The target is the cyanophage baseplate Pam3 plug gp18 domain-containing protein from Enterobacterales.

Target sequence: MQFNEIPLSPDNQQFRVLLGDTTYTLRIIWRDAAGWIMDVMDSGGAALLSGVPLLTGVNLLRQYPQLGIDGALVVATDKGAPDEPTKTNLGTYSHLIFVQE

Starting nanobody, numbered sequentially along the chain: QWQLVESGGGLVQAGGSLRLSCTASGRDFDDYIYGWYRQTAGNEREWVAYIIDERTPIYADSVKGRFTISRDNAKNTVYLQMNSLKPEDTAVYYCAAHQRRPGNSTGKKPSPSWGQGTPVTVSS

Here is the predicted structure of the unmutated complex.
């Protein structure tokens, strides 16, 4: 099993990332009531998955096996940080990790 | 070097509980991701649970709701609480330590560090 951190910052952001053998576009947006929200798009910008909150304790892709993304996306938080990502700690004390095997 | 020592295995009746422990030494415990795996004779090791930090446990579907992984960084120890045990949970249970790699890593994939295993037998 391999654990690779996807670098984030505490900004609304959109970027390309290799997940397994396929490149996707991730969009990460702060929504005041909902926290950090992730959308997944294919390389052409077509939406594959929308509105996924960055929460600990789950595989963010668990309910979407039909997308064929080879792995899991998991949120971790550092010791001493809040239990879920905050507006200001994304990428520094909270982390998005791609888990594959 | 890096040592992982599992304990807490044994014989238990179906429906019973066991708590496995894995104590690590030789490196900074906090820098690693820990997992529990199990292996039956003639089969490959299968993943059971992993924990990235004290608060980020993830489980295989076959054990979700019955097993709980936790870690105590102050004691350099990882636990697997196994409840509602079934005969199909009979296996040798292994603790593993995994490195967290930077994104876009393309180099040599590191192997996990393994413990020696602790056998668990669940009788019907």
């Amino acid at each position: 099993m391999q654990f690779n951190e996807i670098p984030l910052s505490p900004d609304n952001q959109q970027f390309r990332v290799l997940l397994g053998d396929t490149t996707y576009t991730l969009r990460i947006i702060w929504r005041d009531a909902a926290g950090w929200i992730m959308d997944v798009m294919d390389s052409g910008g077509a939406a594959l998955l929308s509105g996924v909150p960055l929460l600990t304790g789950v595989n963010l892709l668990r309910q979407y096996p039909q997308l064929g993304i080879d792995g899991a996306l998991v949120v971790a938080t550092d010791k001493g940080a809040p239990d879920e990502p905050t507006k200001t700690n994304l990428g520094t004390y909270s982390h998005l990790i791609f888990v594959q095997e | 070097q890096w040592q992982l020592v599992e304990s807490g295995g044994g014989l238990v009746q179906a429906g019973g509980s066991l708590r496995l422990s894995c104590t690590a030494s030789g490196r900074d415990f906090d820098d690693y991701i820990y997992g529990w795996y199990r292996q039956t004779a003639g089969n490959e090791r299968e993943w059971v649970a992993y924990i990235i930090d004290e608060r980020t446990p993830i489980y295989a579907d076959s054990v979700k709701g019955r097993f709980t992984i936790s870690r105590d960084n102050a004691k350099n120890t990882v636990y697997l609480q196994m409840n509602s045990l079934k005969p199909e949970d009979t296996a040798v249970y292994y603790c593993a330590a995994h490195q967290r790699r930077p994104g876009n890593s393309t180099g040599k994939k590191p192997s996990p560090s393994w413990g020696q295993g602790t056998p668990v037998t669940v009788s019907s």

All structures and binding outcomes described here are computed predictions, not measurements.

## Variant 1: I52M and H98M

Problem: The binder's Ile52, in CDR2, rests against target Val74, Ala76 and Ile97. Its His98, in CDR3, touches target Met1 and Phe3 and hydrogen-bonds to the Met1 backbone. What happens when both become methionine?

Solution: Predicted affinity is much lower, so the starting design remains the incumbent. The variant has no reliably predicted placement on the target, and the effects of the two changes cannot be separated.

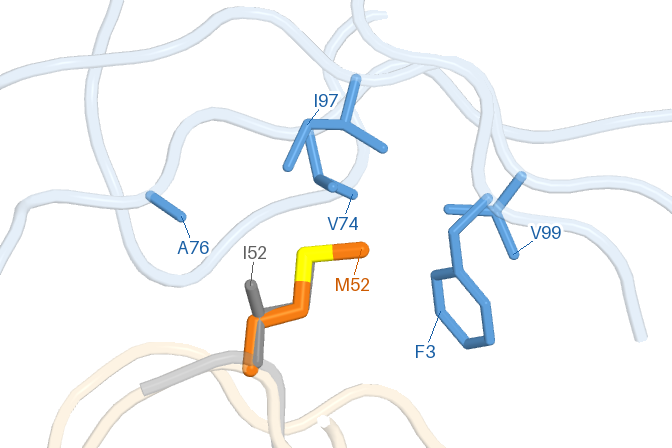
I52M, with the old side chain in gray, the new one in orange, and target Phe3, Val74, Ala76, Ile97 and Val99 in blue. The close-ups each come from a single predicted structure, whose polar contacts are dashed; the text counts only contacts that most of the models share.

## Variant 2: I33V

Problem: Ile33, in the binder's CDR1, leans on target Phe3. Does trimming it by one carbon matter?

Solution: Predicted affinity is about the same, and Ile33 stays. Valine still reaches the aromatic ring, which suggests the extra carbon adds little.

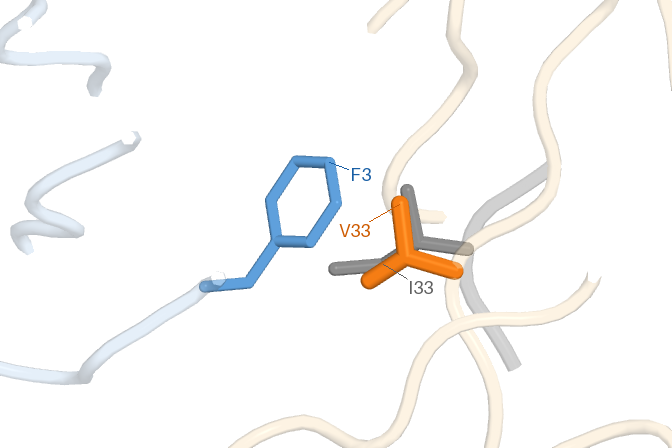
I33V beside target Phe3.

## Variant 3: R101L and G103R

Problem: In CDR3, Arg101 hydrogen-bonds to target Gln2 and pairs backbone to backbone with Phe3 and Glu5. Binder Gly103 also pairs with that glutamate's backbone. What do R101L and G103R do together?

Solution: They leave predicted affinity essentially unchanged, and neither is kept. The backbone bonds survive, Leu101 loses the bond to target Gln2, and Arg103 reaches target Ile6, Pro7, Val17 and Leu18, hydrogen-bonding to the Leu18 backbone. The cost of placing a charge among these nonpolar residues may cancel the added contact.

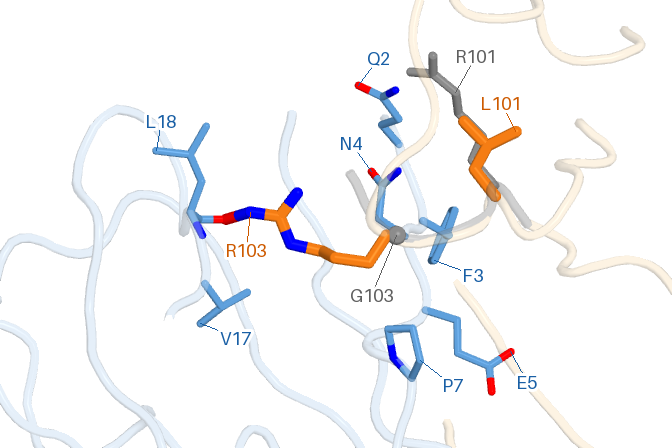
R101L and G103R with target Gln2 through Glu5, Pro7, Val17 and Leu18.

## Variant 4: I52R

Problem: Binder Ile52 sits on target Val74, Ala76 and Ile97. How does a long, positively charged arginine fare there?

Solution: Predicted affinity is far lower, and the incumbent stands. No dependable binding arrangement emerges, plausibly because this hydrophobic patch cannot replace the water that a buried charge gives up.

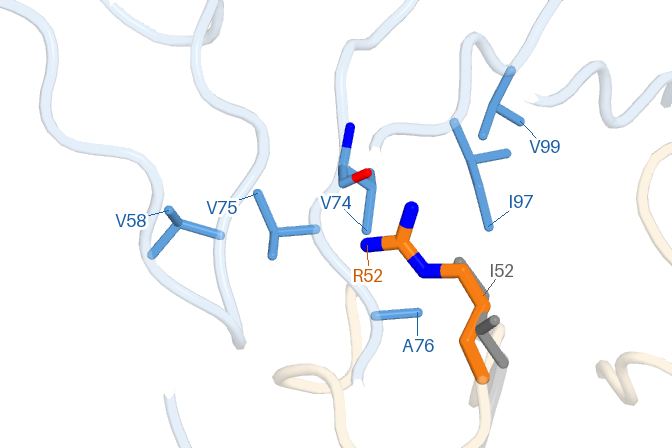
I52R, laid onto the earlier design's pose, near target Val74, Ala76 and Ile97.

## Variant 5: G103L

Problem: Binder Gly103 offers only its backbone hydrogen bond to target Glu5. What does a leucine side chain do here?

Solution: Predicted affinity is higher, making this variant the incumbent. Leu103 keeps the backbone bond and settles against target Asn4, Ile6, Val17 and Phe98. It probably helps by covering a largely nonpolar surface that glycine cannot reach, without the charge that arginine brings.

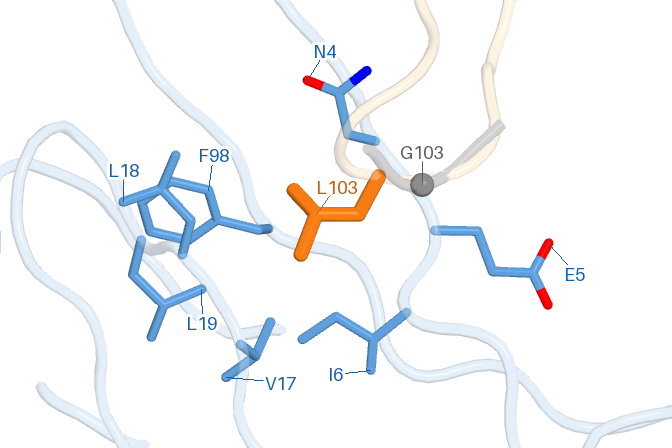
G103L among target Asn4, Glu5, Ile6, Val17 and Phe98.

## Variant 6: R100L and P102R

Problem: In CDR3, Arg100 lies against target Glu5 and Ile97 and forms a salt bridge with the glutamate, while Pro102 only grazes target Asn4 and Glu5. What follows from R100L with P102R?

Solution: The pair gives higher predicted affinity, and both are carried forward. Leu100 gives up the salt bridge but contacts target Phe3, Asn4, Glu5 and Ile97, and Arg102 meets target Pro7. Broader packing may outweigh the lost charge pair, though either change could be responsible.

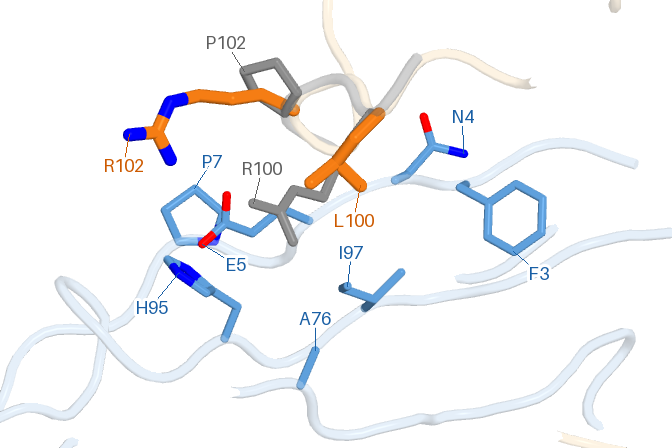
R100L and P102R with target Phe3, Asn4, Glu5, Pro7 and Ile97.

## Variant 7: E54G

Problem: Glu54, in CDR2, makes only marginal contact with target Lys79. What if its side chain is removed?

Solution: Predicted affinity holds level, so Glu54 stays. Gly54 has no consistent target contact, and binder Asp53 now lies near the similarly charged target Asp78. The glutamate appears to contribute little.

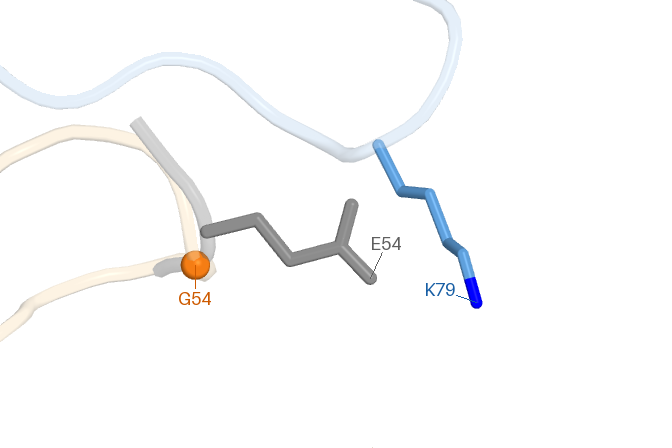
E54G near target Lys79.

## Variant 8: I52K and R55Y

Problem: Binder Ile52 covers the hydrophobic patch around target Ile97. Its CDR2 neighbor Arg55 hydrogen-bonds to target Thr77 and the backbones of Asp78 and Ala81, and forms a salt bridge with Asp83. How do I52K and R55Y fare?

Solution: Predicted affinity is much lower, and both are discarded. Lys52 finds no stable contact, while Tyr55 lies against target Ala76, Thr77, Asp78 and His95 without arginine's polar bonds. Other contacts shift too: binder Trp47 and Tyr50 lose target Met1, and binder Asp53 pairs with target Lys79. A charge at position 52 is a likely culprit, given I52R, but losing Arg55 may also matter.

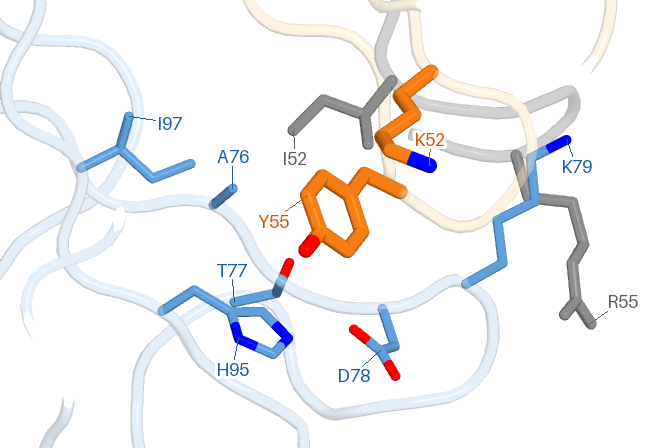
I52K and R55Y, with the old binder laid onto the new pose, near target Ala76 through Lys79, His95 and Ile97.

## Variant 9: P57I

Problem: Pro57, in CDR2, just brushes target Gly57. Does isoleucine behave differently?

Solution: There is no real difference in predicted affinity, and proline is retained. Ile57 is equally peripheral, which may explain the tolerance, although binder Ile52 loses its contact with target Val74.

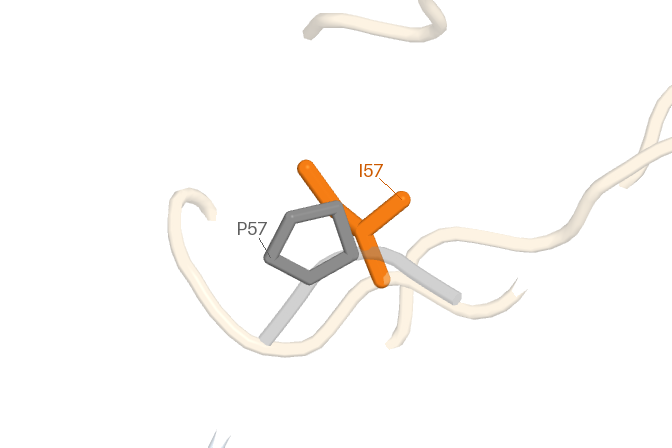
P57I, with no target residue close enough to be drawn.

## Variant 10: L100Y

Problem: Binder Leu100 fits against target Phe3, Asn4, Glu5 and Ile97. What does a larger, aromatic tyrosine do in its place?

Solution: This variant has far lower predicted affinity, so leucine stays. Tyr100 still touches target Phe3 and Ile97 but loses Asn4 and Glu5. Since both leucine and flexible arginine are accommodated, the rigid ring may be the wrong shape for this space.

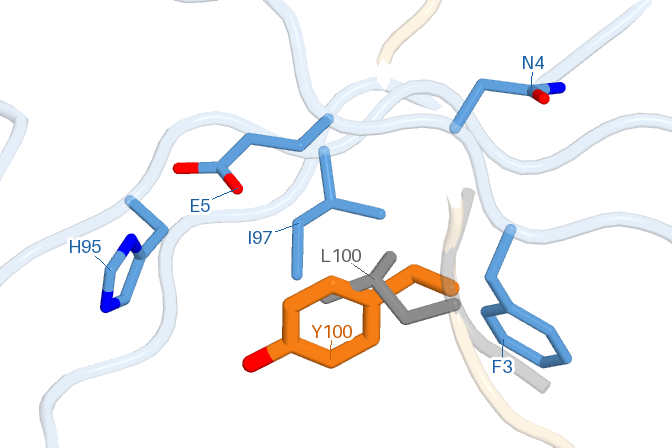
L100Y with target Phe3, Asn4, Glu5, His95 and Ile97.

## Variant 11: D53N and H98Y

Problem: Binder Asp53 hydrogen-bonds to the backbone of target Thr77. Binder His98 bonds to the backbone of target Met1 and touches Met1 and Phe3. What comes of combining D53N and H98Y?

Solution: Predicted affinity is roughly unchanged, and the incumbent remains. Asn53 preserves its hydrogen bond, whereas Tyr98 keeps the packing but loses the bond. Binder Tyr37 also comes to touch target Met1. The changes could each be neutral, or they could cancel.

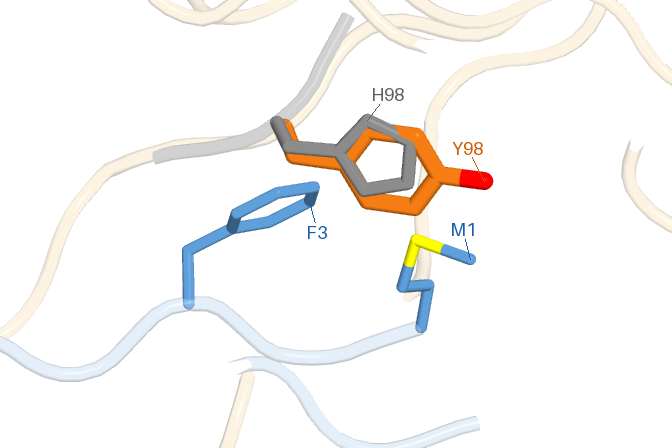
H98Y beside target Met1 and Phe3.

## Variant 12: D53N

Problem: What if Asp53, the CDR2 residue bonded to the backbone of target Thr77, becomes asparagine with no other change?

Solution: Predicted affinity comes out higher, and D53N joins the incumbent. Asn53 bonds to the same residue, so the contacts alone do not explain the gain. Removing a negative charge near target Asp78 may ease repulsion. The comparison also suggests that H98Y offsets this benefit in the previous variant, perhaps through its lost hydrogen bond.

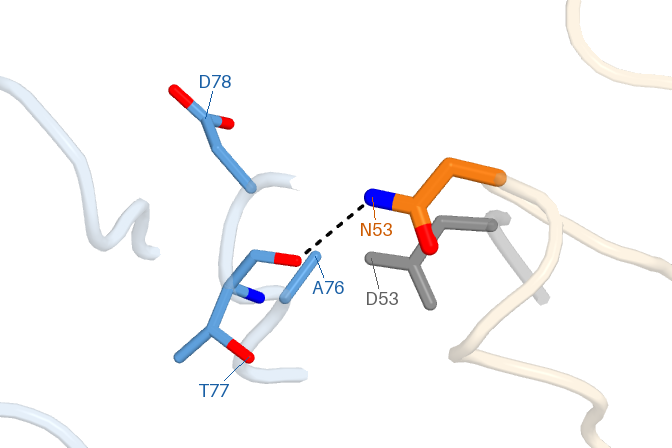
D53N with target Ala76, Thr77 and Asp78.

## Variant 13: I58M and Q99K

Problem: Ile58, in CDR2, contacts target Gly57, Val58 and Val74, while Gln99, in CDR3, scarcely reaches target Phe3. What is the effect of I58M with Q99K?

Solution: The result is higher predicted affinity, and both enter the incumbent. Met58 keeps target Val58 and Val74 and trades Gly57 for Asn59. Lys99 remains marginal, and binder Lys109 loses target Gln2. Flexible methionine may follow the surface better, but the added positive charge could also help on this acidic target.

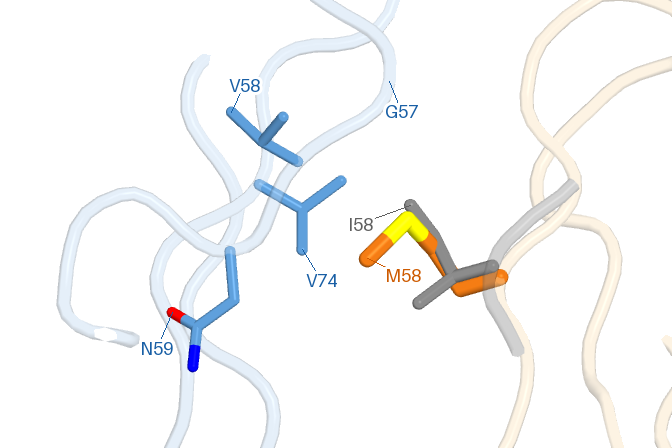
I58M against target Gly57, Val58, Asn59 and Val74.

## Variant 14: Y50D and R102T

Problem: Tyr50, in CDR2, spans target Met1, Phe3 and Val99, and binder Arg102 touches target Pro7. How does the design respond to Y50D and R102T?

Solution: Predicted affinity is lower, and neither is adopted. Thr102 still meets target Pro7, but Asp50 retains only target Phe3. Binder Tyr37 picks up target Met1, binder Ile52 loses target Val74, and binder Met58 moves from target Val58 and Asn59 to Val99. A small acid among nonpolar residues is the likelier cause, though it is not tested alone.

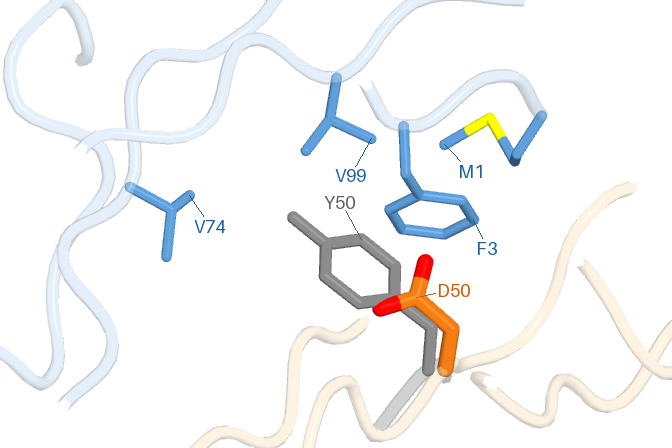
Y50D with target Met1, Phe3, Val74 and Val99.

## Variant 15: R101Q

Problem: Binder Arg101 now holds target Phe3 and Glu5 through backbone hydrogen bonds. What happens with glutamine?

Solution: Predicted affinity stays about where it is, and arginine is kept. Gln101 makes the same bonds, as leucine does in variant 3, so this position seems to work mainly through its backbone.

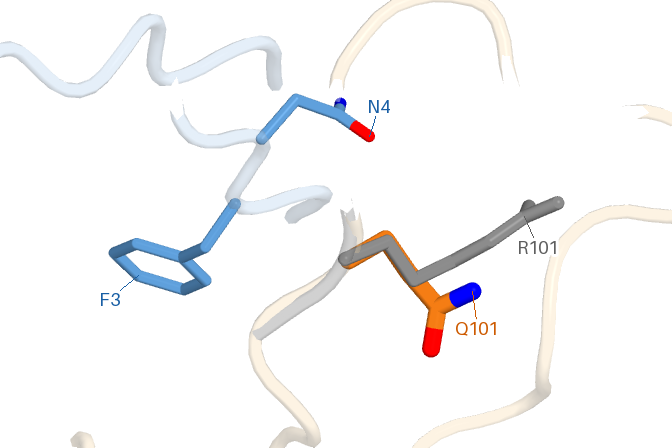
R101Q beside target Phe3 and Asn4.

## Variant 16: I52E

Problem: In the incumbent, Ile52 contacts target Val74 and Ile97. How does negatively charged glutamate compare?

Solution: Predicted affinity is far lower, and isoleucine stays. Glu52 only skims target Ala76 and Ile97, while binder Thr56 and Met58 lose target Ala76 and Val74, respectively. Together with the arginine and lysine variants, this suggests the patch disfavors charge of either sign.

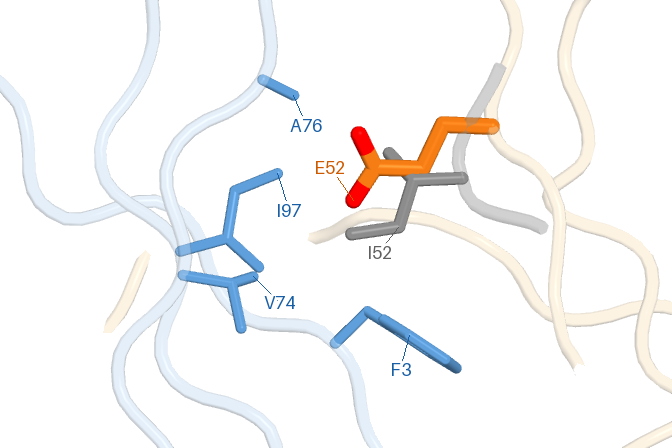
I52E near target Phe3, Val74, Ala76 and Ile97.

## Variant 17: Y50M

Problem: Binder Tyr50 lies across target Met1, Phe3 and Val99. What does nonpolar, flexible methionine do there?

Solution: With methionine, predicted affinity is lower, so tyrosine remains. Met50 keeps target Phe3 and Val99 but misses Met1. Elsewhere, binder Met58 loses target Asn59 and binder Lys109 regains target Gln2. Both replacements at position 50 lose target Met1, suggesting that the ring's breadth matters as well as its hydrophobicity.

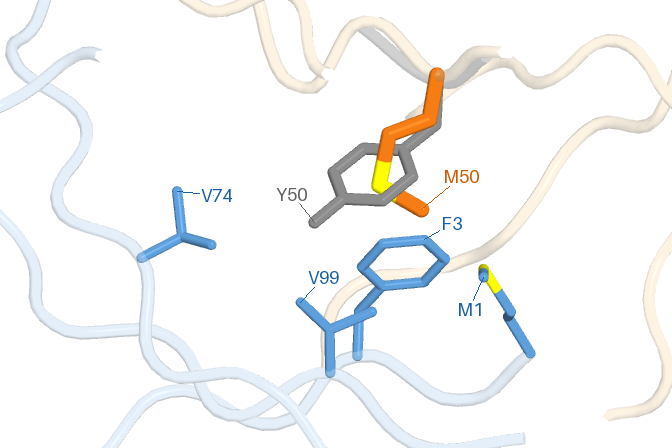
Y50M with target Met1, Phe3, Val74 and Val99.

## The final design and what the target wants

The best design is variant 13, which carries D53N, I58M, Q99K, R100L, P102R and G103L. Its predicted affinity is much higher than the starting nanobody's, and its interface is modelled with confidence.

Final sequence: QWQLVESGGGLVQAGGSLRLSCTASGRDFDDYIYGWYRQTAGNEREWVAYIINERTPMYADSVKGRFTISRDNAKNTVYLQMNSLKPEDTAVYYCAAHKLRRLNSTGKKPSPSWGQGTPVTVSS

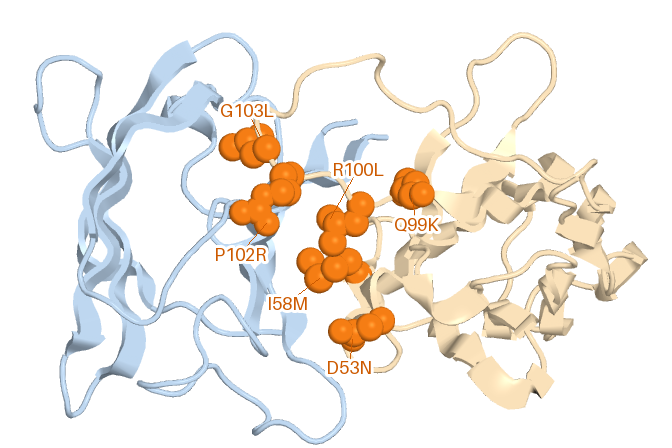
The whole final complex, with the target in pale blue, the binder in pale orange, and side chains that differ from the start as orange spheres.

The predictions favor a CDR3 that pairs its backbone with target Phe3 and Glu5 and lays aliphatic side chains alongside. Leucine at binder position 103 helps on its own, and leucine at 100 helps in company with Arg102. Position 101 accepts varied side chains, while histidine appears preferable to tyrosine at 98.

In CDR2, they favor aromatic Tyr50 across target Met1, Phe3 and Val99, branched nonpolar Ile52 on target Val74 and Ile97, and neutral Asn53 at the target's Thr77 backbone. Binder Arg55 supplies polar bonds to the acidic loop that follows, and Met58 is favored together with Lys99, though none of these three is tested alone.

The main things to avoid, on these predictions, are a charge at binder position 52, a bulky tyrosine at 100 and the loss of the ring at 50. The changes tried at 33, 54 and 57 make little difference.